User: The target is a bacterial PEP-utilising enzyme mobile domain-containing protein, possibly just one domain of it: MSEVGRGQKTYDFGTARGRWVRLEGPDDVLGLMNAGADGLVAVVRDAGATFLGPVFDELAGVVCTGGTIRSHIGIISREYRIPGVVATLLSEEPDEGAEVELDATGPDGVVRLVGR

The starting design is a 94-residue minibinder: QRREFVKGAIEYFKNNEEGIDEALKEFLELVKKSDDDREPNFFISLLFAVAMKVGRKSLIEAFRKFLEEVLELDLAEYIKETAEDHLEELKELQ

Predicted structure:
């Protein structure tokens, strides 16, 4: 397993695994509702994004490359108990569908690519 | 389940302009009656996504009125943030 990103954990969720999917807006979310969102780690640019509501409770995790733990996604991550890492600096973008692990066992939130 | 609901809503709003206002009133009543904060956030976010997908002007205007009414309700702050953000997104469509 290799580290591909590091940011701020939204709470102490331990670890979580899921398939990486990048979302840009509500049209992508409608697509997920058709295919299913169970087992996905959704990545978005802005931790203030509000378009994840229709699928948020089904996600295995959420990653934001901006924002803070006080941003909208940080709040609903804690309210819904969905593993989250925000303000994430990615050193490498996982391929769509790649298995990743979110790790909150240390002081930071760490994103790892599973199987490397 | 959720997939079939979304498909039904998109089809309905594409084909039933005359029913849009009443449908949004029904969704508002669901928001008002909800015991679970997750349900209002789901409906508000879902309706935004559907309105953008369908793109019909009358639906977007009805949804704007819906959001304004949601903001008058005694709901959790993160739900109000969702409604406020969607209103701002709608202003950018003008």
């Amino acid at each position: 397993m290799s580290e591909v990103g590091r940011g701020q954990k939204t709470y102490d969720f331990g670890t979580a695994r899921g398939r990486w999917v990048r979302l840009e807006g509500p049209d992508d979310v409608l697509g997920l509702m058709n295919a299913g969102a169970d087992g996905l780690v959704a990545v978005v640019r802005d931790a203030g994004a509000t378009f994840l509501g229709p699928v948020f409770d089904e996600l295995a995790g959420v990653v934001c490359t901006g924002g803070t733990i006080r941003s909208h996604i940080g709040i609903i991550s804690r309210e819904y108990r969905i593993p989250g890492v925000v303000a994430t600096l990615l050193s490498e973008e996982p391929d769509e569908g790649a298995e990743v692990e979110l790790d909150a066992t240390g002081p930071d939130g760490v994103v790892r690519l599973v199987g490397r | 389940q959720r997939r079939e609901f979304v498909k039904g809503a998109i089809e309905y709003f594409k084909n039933n302009e005359e029913g849009i206002d009443e449908a949004l009133k029904e969704f508002l009543e669901l928001v008002k009656k909800s015991d679970d904060d997750r349900e209002p956030n789901f409906f508000i976010s879902l309706l935004f996504a559907v309105a953008m997908k369908v793109g019909r002007k009358s639906l977007i205007e009805a949804f704007r009125k819906f959001l304004e009414e949601v903001l008058e309700l005694d709901l959790a702050e993160y739900i109000k943030e969702t409604a406020e953000d969607h209103l701002e997104e709608l202003k950018e469509l003008q």

Where do they meet?

Model: The site includes the target's helical residues P26, D27, L30, M33, T50, F51, D57, H72, E79 and Y80, with loop residues such as P54. The binder faces it with helices 1, 3 and 5. All structures and binding changes here come from a computational model, not from measurement. Each mutant is compared with the baseline, the best design so far.

User: Binder R38, in helix 3, hydrogen-bonds to the backbone of target E79 and rests against Y80. After R38H, how well does the binder bind?

Model: Probably far less well than before. No reliable pose emerges. Histidine is shorter and mostly uncharged, so it may miss that backbone bond in this setting.

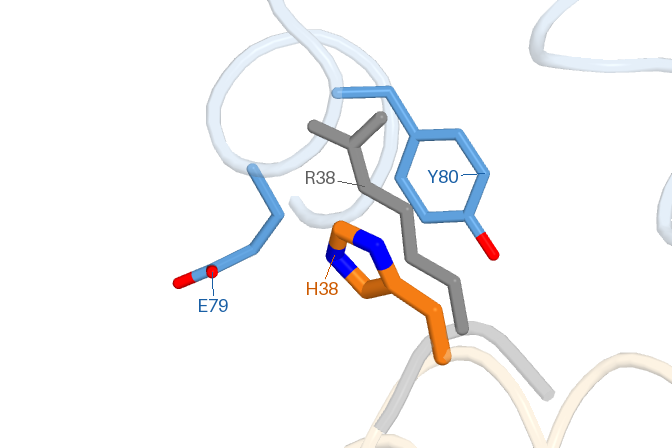
R38H near target E79 and Y80, with the old side chain gray, the new one orange and target residues blue. These views use one predicted model apiece and draw its polar contacts as dashes; the discussion ignores those that don't recur across predictions.

User: Binder I10, in helix 1, has no lasting target contact. I'm tempted to drop I10Y from the panel. Would I miss a better binder?

Model: No, predicted binding declines, and the model cannot place the mutant with confidence. A bulky tyrosine may crowd its neighbours, but no contact shows this.

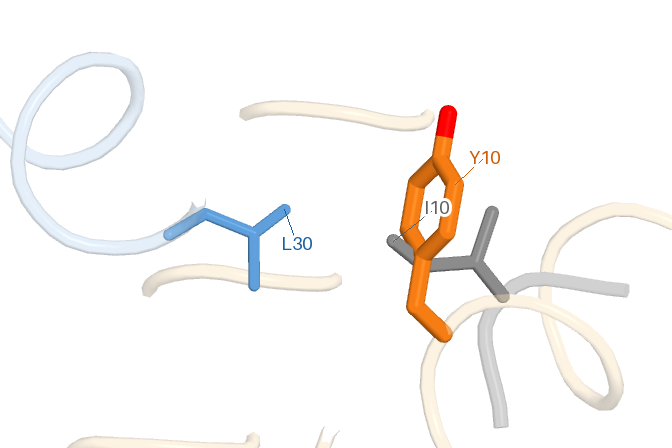
I10Y near target L30.

User: Binder K53, in helix 3, forms a salt bridge with target D27 and lies against L30. Following K53G, how does the binder compare with the baseline?

Model: It is predicted to bind far worse, with no dependable pose. Glycine gives up both the charge and the carbon chain, and it may also loosen the helix.

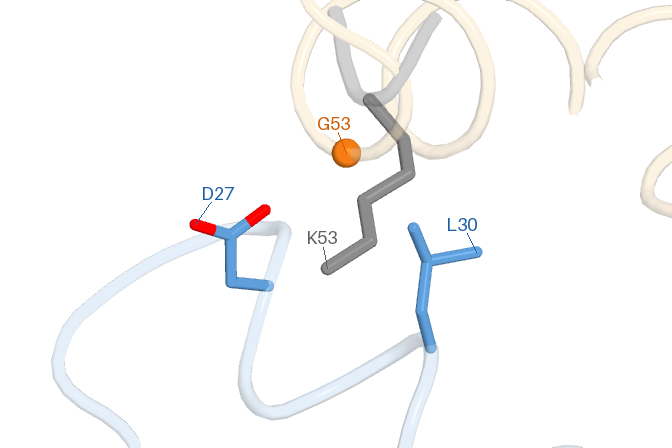
K53G near target D27 and L30.

User: Binder F48, also in helix 3, sits against target P26. How well does F48L bind?

Model: Probably less well, and its placement is uncertain. Aromatic rings pair well with proline, so leucine may cover that surface less effectively.

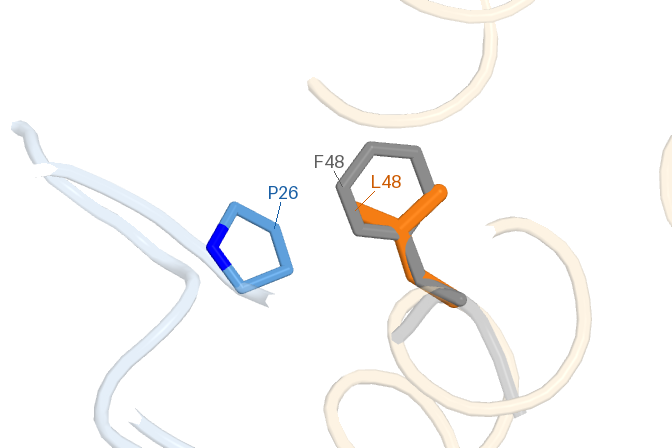
F48L near target P26.

User: Binder F42, in the same helix, touches target M33 and P54. Would skipping F42W mean missing a better binder?

Model: No, binding is expected to weaken. No convincing pose is found, perhaps because tryptophan's larger ring system fits this space poorly.

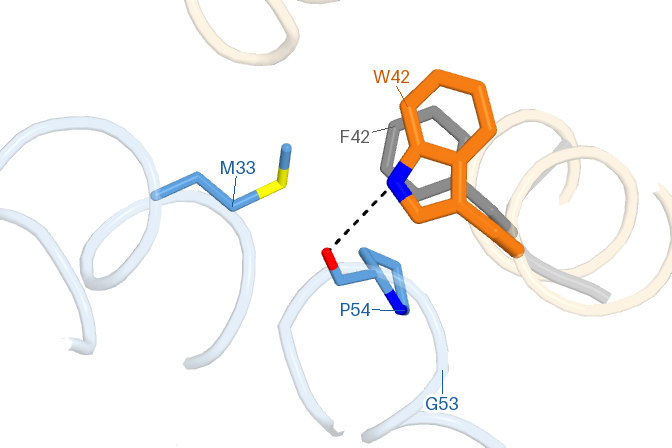
F42W near target M33, G53 and P54.

User: Now R38H, A49V and Y78F together. Binder R38 contacts target E79 and Y80, and binder A49, in helix 3, touches L30. Binder Y78, in helix 5, lies against H72, I75, I76, E79 and Y80. How does this mutant compare?

Model: It is predicted to bind better, and all three changes enter the baseline. V49 reaches target P26, L30, F51 and P54, while H38 keeps only Y80 and F78 only E79. Binder I10, M52 and T82 gain packing against target L30, P26 and H72, respectively. Binder F42 loses target M33, F48 loses P26, and K53 loses its salt bridge.

Valine filling a hydrophobic patch is a plausible reason, but no mutant isolates it. Since R38H alone fares so poorly, its effect may depend on its companions or be outweighed by them.

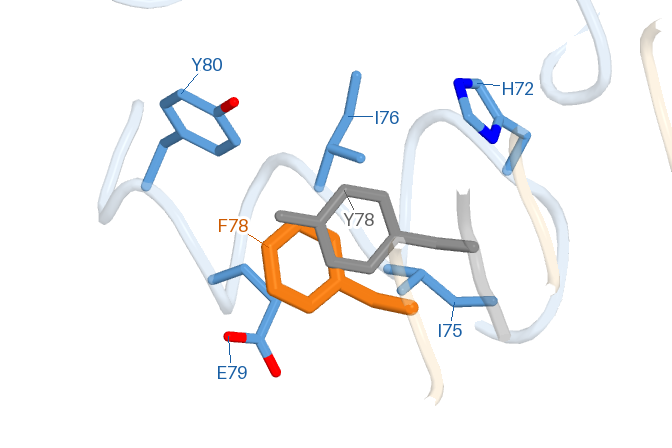
Y78F near target H72, I75, I76, E79 and Y80.

User: Binder R2, in helix 1, bonds to target P54's backbone and pairs with D57. In helix 5, F78 touches target E79 and E81 grazes I75. After R2E, F78Y and E81D, how well does it bind?

Model: Probably far less well. E2 sits near the like-charged target E58, Y78 still touches E79, and D81 hydrogen-bonds to H72. Binder K53 regains target D27, and binder D85 packs against H72. Repulsion at position 2 is the natural suspect, though the changes cannot be separated.

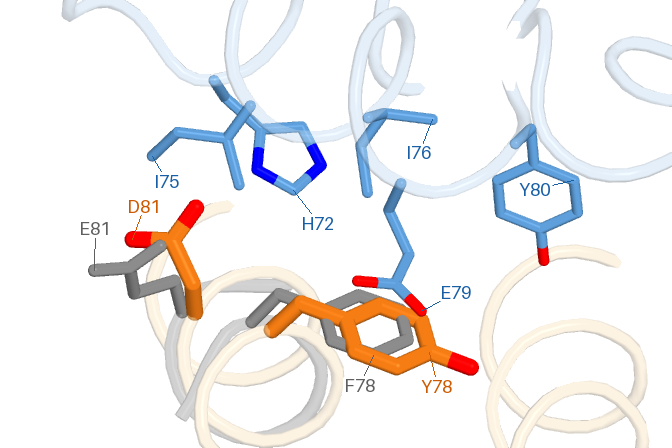
F78Y and E81D near target H72, I75, I76, E79 and Y80.

User: Binder D85, in helix 5, touches target T50 and hydrogen-bonds to H72. Would I lose a better binder by dropping D85Q?

Model: Yes, keep it; predicted binding is far better, and it becomes the baseline. Q85 hydrogen-bonds to the backbone of target G48 and packs against T50 and H72. Binder E81 now bonds to H72 and rests against it and I75. Glutamine is longer, neutral and able to donate hydrogen bonds, which may suit this loop better than aspartate's charge.

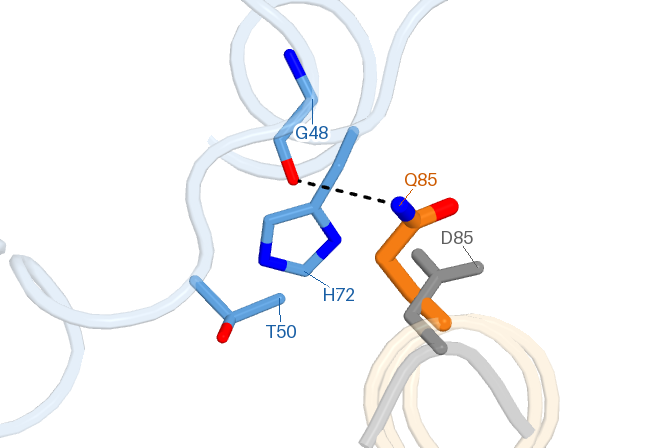
D85Q near target G48, T50 and H72.

User: Binder K33, in helix 2, makes no persistent target contact. How does K33N compare with the baseline?

Model: Predicted binding is comparable, so the baseline stands. Asparagine makes no steady contact either, as expected away from the interface.

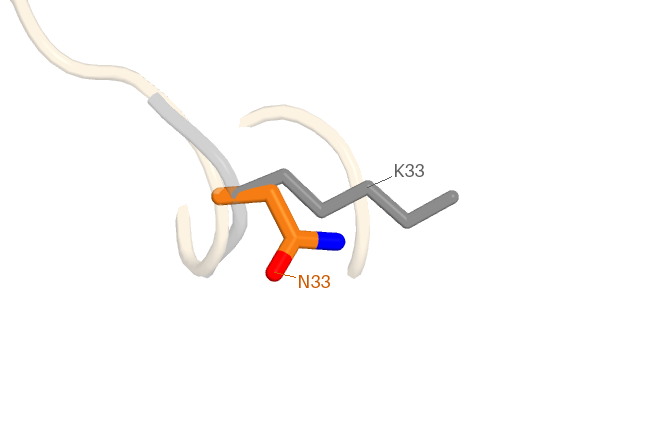
K33N, with no target residue close enough to draw.

User: Binder R2 still bonds to target P54's backbone and pairs with D57. How well does it bind after R2K?

Model: Probably about as well as before, so R2 stays. K2 keeps both interactions and adds a salt bridge with target E58 and contact with M33. Either positive side chain seems to serve this acidic patch.

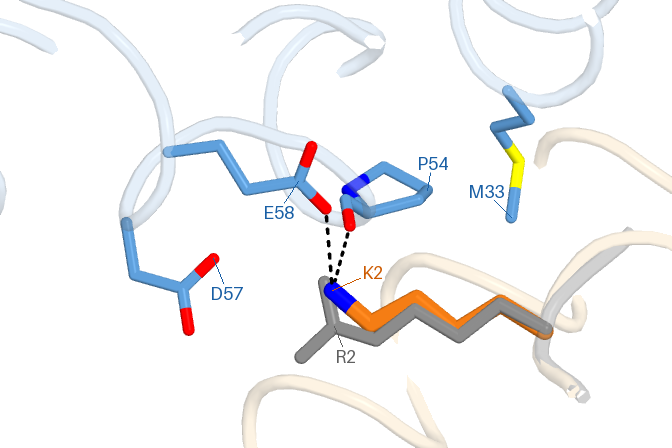
R2K near target M33, P54, D57 and E58.

User: Binder K7, in helix 1, only brushes target N34. Would leaving out K7T cost me a better binder?

Model: No, it is predicted to bind about the same and is not carried forward. Threonine has no stable contact, suggesting that the original one contributes little.

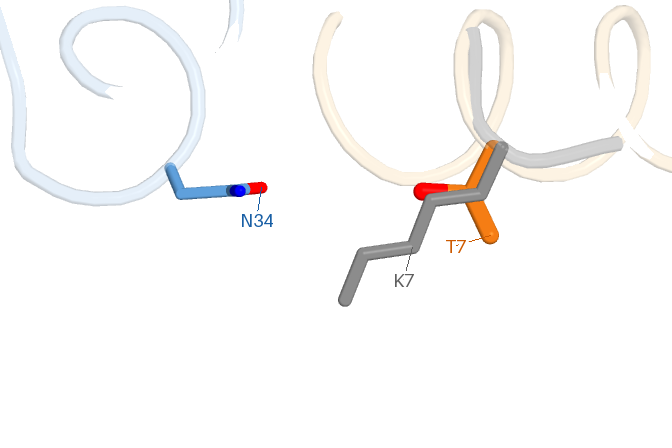
K7T near target N34.

User: Binder T82, in helix 5, rests against target H72. Following T82W, how does the binder compare?

Model: It is predicted to bind far worse. W82 touches target T50, H72 and I76, and binder Q85 gains a bond to H72. However, binder N41 loses its bond to target Y80, F42 loses P54, and V49 loses P26. The large ring may wedge helix 3 away from the target.

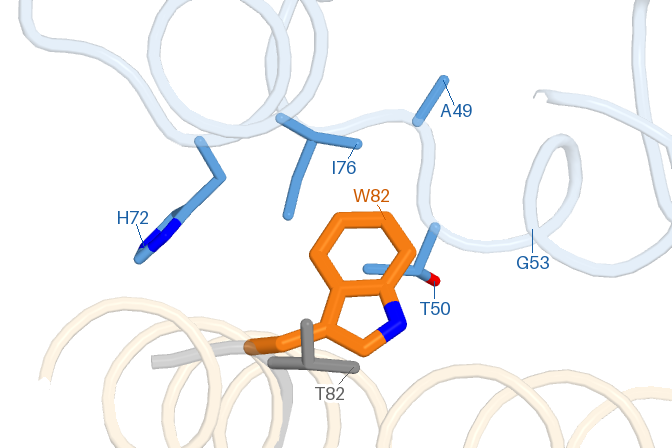
T82W near target A49, T50, G53, H72 and I76.

User: Binder V6, in helix 1, touches target M33. N41, in helix 3, bonds to target Y80, and E81 bonds to H72 while touching it and I75. After V6F, N41G and E81D, how well does it bind?

Model: Probably far less well. F6 reaches target L30 and M33, G41 scarcely meets Y80, and D81 keeps the H72 bond and I75 contact. Binder H38 gains a bond and packing with target E79, but I10 loses L30, S45 loses P54, and V49 loses P26. Crowding by phenylalanine, the missing N41 bond or the shorter aspartate could each contribute.

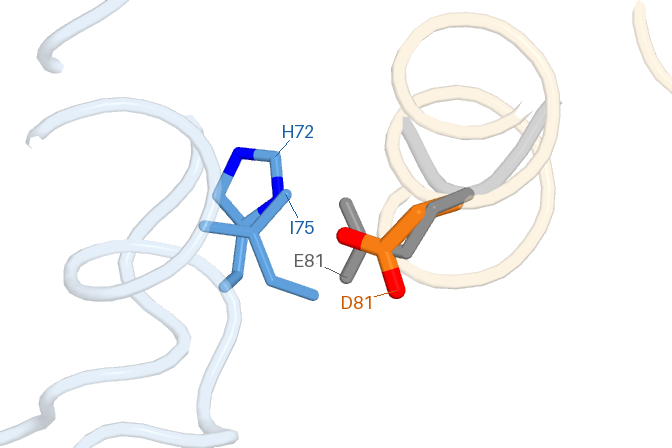
E81D near target H72 and I75.

User: Binder V49 lies among target P26, L30, F51 and P54. If I drop V49D, do I miss a better binder?

Model: No, predicted binding falls sharply, and no trustworthy pose remains. Aspartate would bury a charge in a hydrophobic patch beside the acidic target D27, which probably explains the loss.

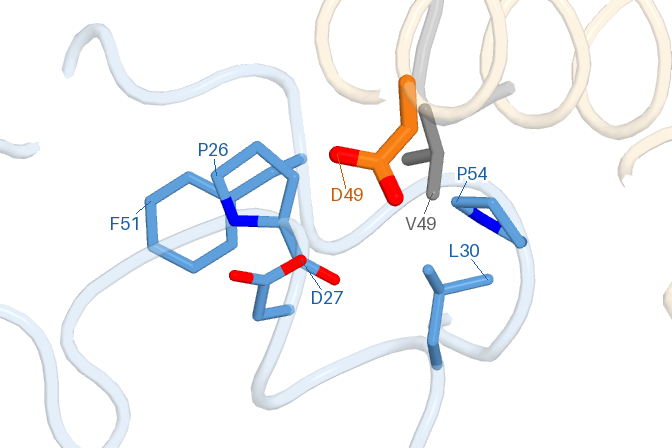
V49D laid onto the earlier design's pose, near target P26, D27, L30, F51 and P54.

User: Binder H86, in helix 5, both hydrogen-bonds to and packs against target T50. How does H86N compare with the baseline?

Model: It is predicted to bind better and becomes the baseline. N86 makes the same kinds of contact with T50, so the contacts don't explain the gain.

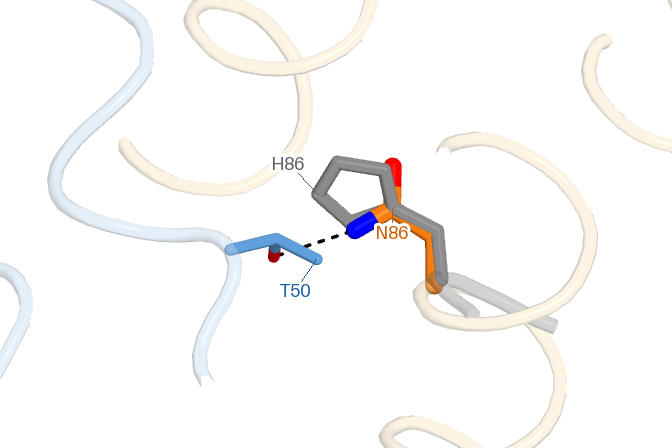
H86N near target T50.

User: Binder E89, further along helix 5, touches target T50 and bonds to its side chain and backbone. After E89K, how well does it bind?

Model: Probably better than before, so the change is kept. K89 forms a salt bridge with target D46 and bonds to the backbone of G48. Binder F48 gains target F51, while V49 loses P54 and Q85 loses its G48 bond. Binder K53's intermittent bridge to target D27 also goes. Placing a positive charge beside D46 likely outweighs these losses.

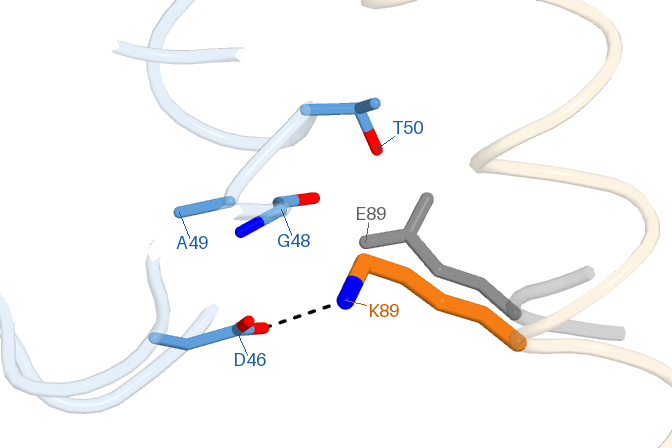
E89K near target D46, G48, A49 and T50.

User: Which design is best overall?

Model: The one carrying R38H, A49V, Y78F, D85Q, H86N and E89K. It is predicted to bind far better than the start, with a confidently modelled interface.

Its sequence is: QRREFVKGAIEYFKNNEEGIDEALKEFLELVKKSDDDHEPNFFISLLFVVAMKVGRKSLIEAFRKFLEEVLELDLAEFIKETAEQNLEKLKELQ

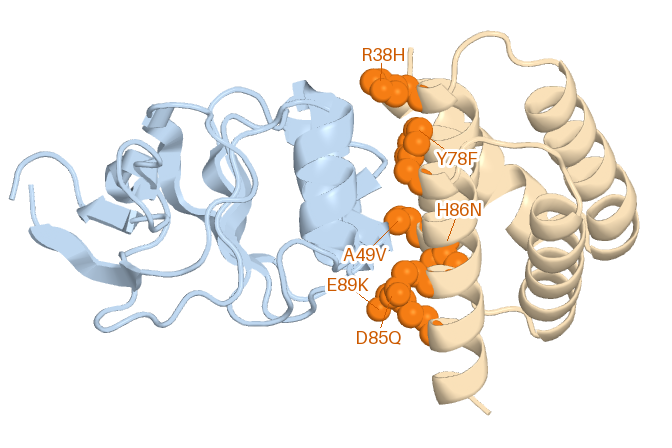
The final complex, with the target pale blue, the binder pale orange and side chains that differ from the start as orange spheres.

User: What does this target want from a binder?

Model: The predictions favor hydrophobic packing over target P26, L30, M33, F51 and P54. Binder V6, I10, F42, L46, F48, V49 and M52 supply it, with phenylalanine preferred over tryptophan at 42 and over leucine at 48.

Around that patch, they favor arginine or lysine at binder position 2 for target D57, and lysine at 89 for target D46. Neutral amides at binder 85 and 86 suit target T50 and its surroundings, with a small side chain at 82 beside target H72. Binder N41 and E81 hydrogen-bond to target Y80 and H72, though neither is tested alone. Binder positions 7 and 33 tolerate the changes tried.

The predictions argue against a charge like aspartate at binder 49, glycine at 53, and bulky rings at 10 or 82. An acid at 2 is suspect, and histidine at 38 is supported only alongside A49V and Y78F.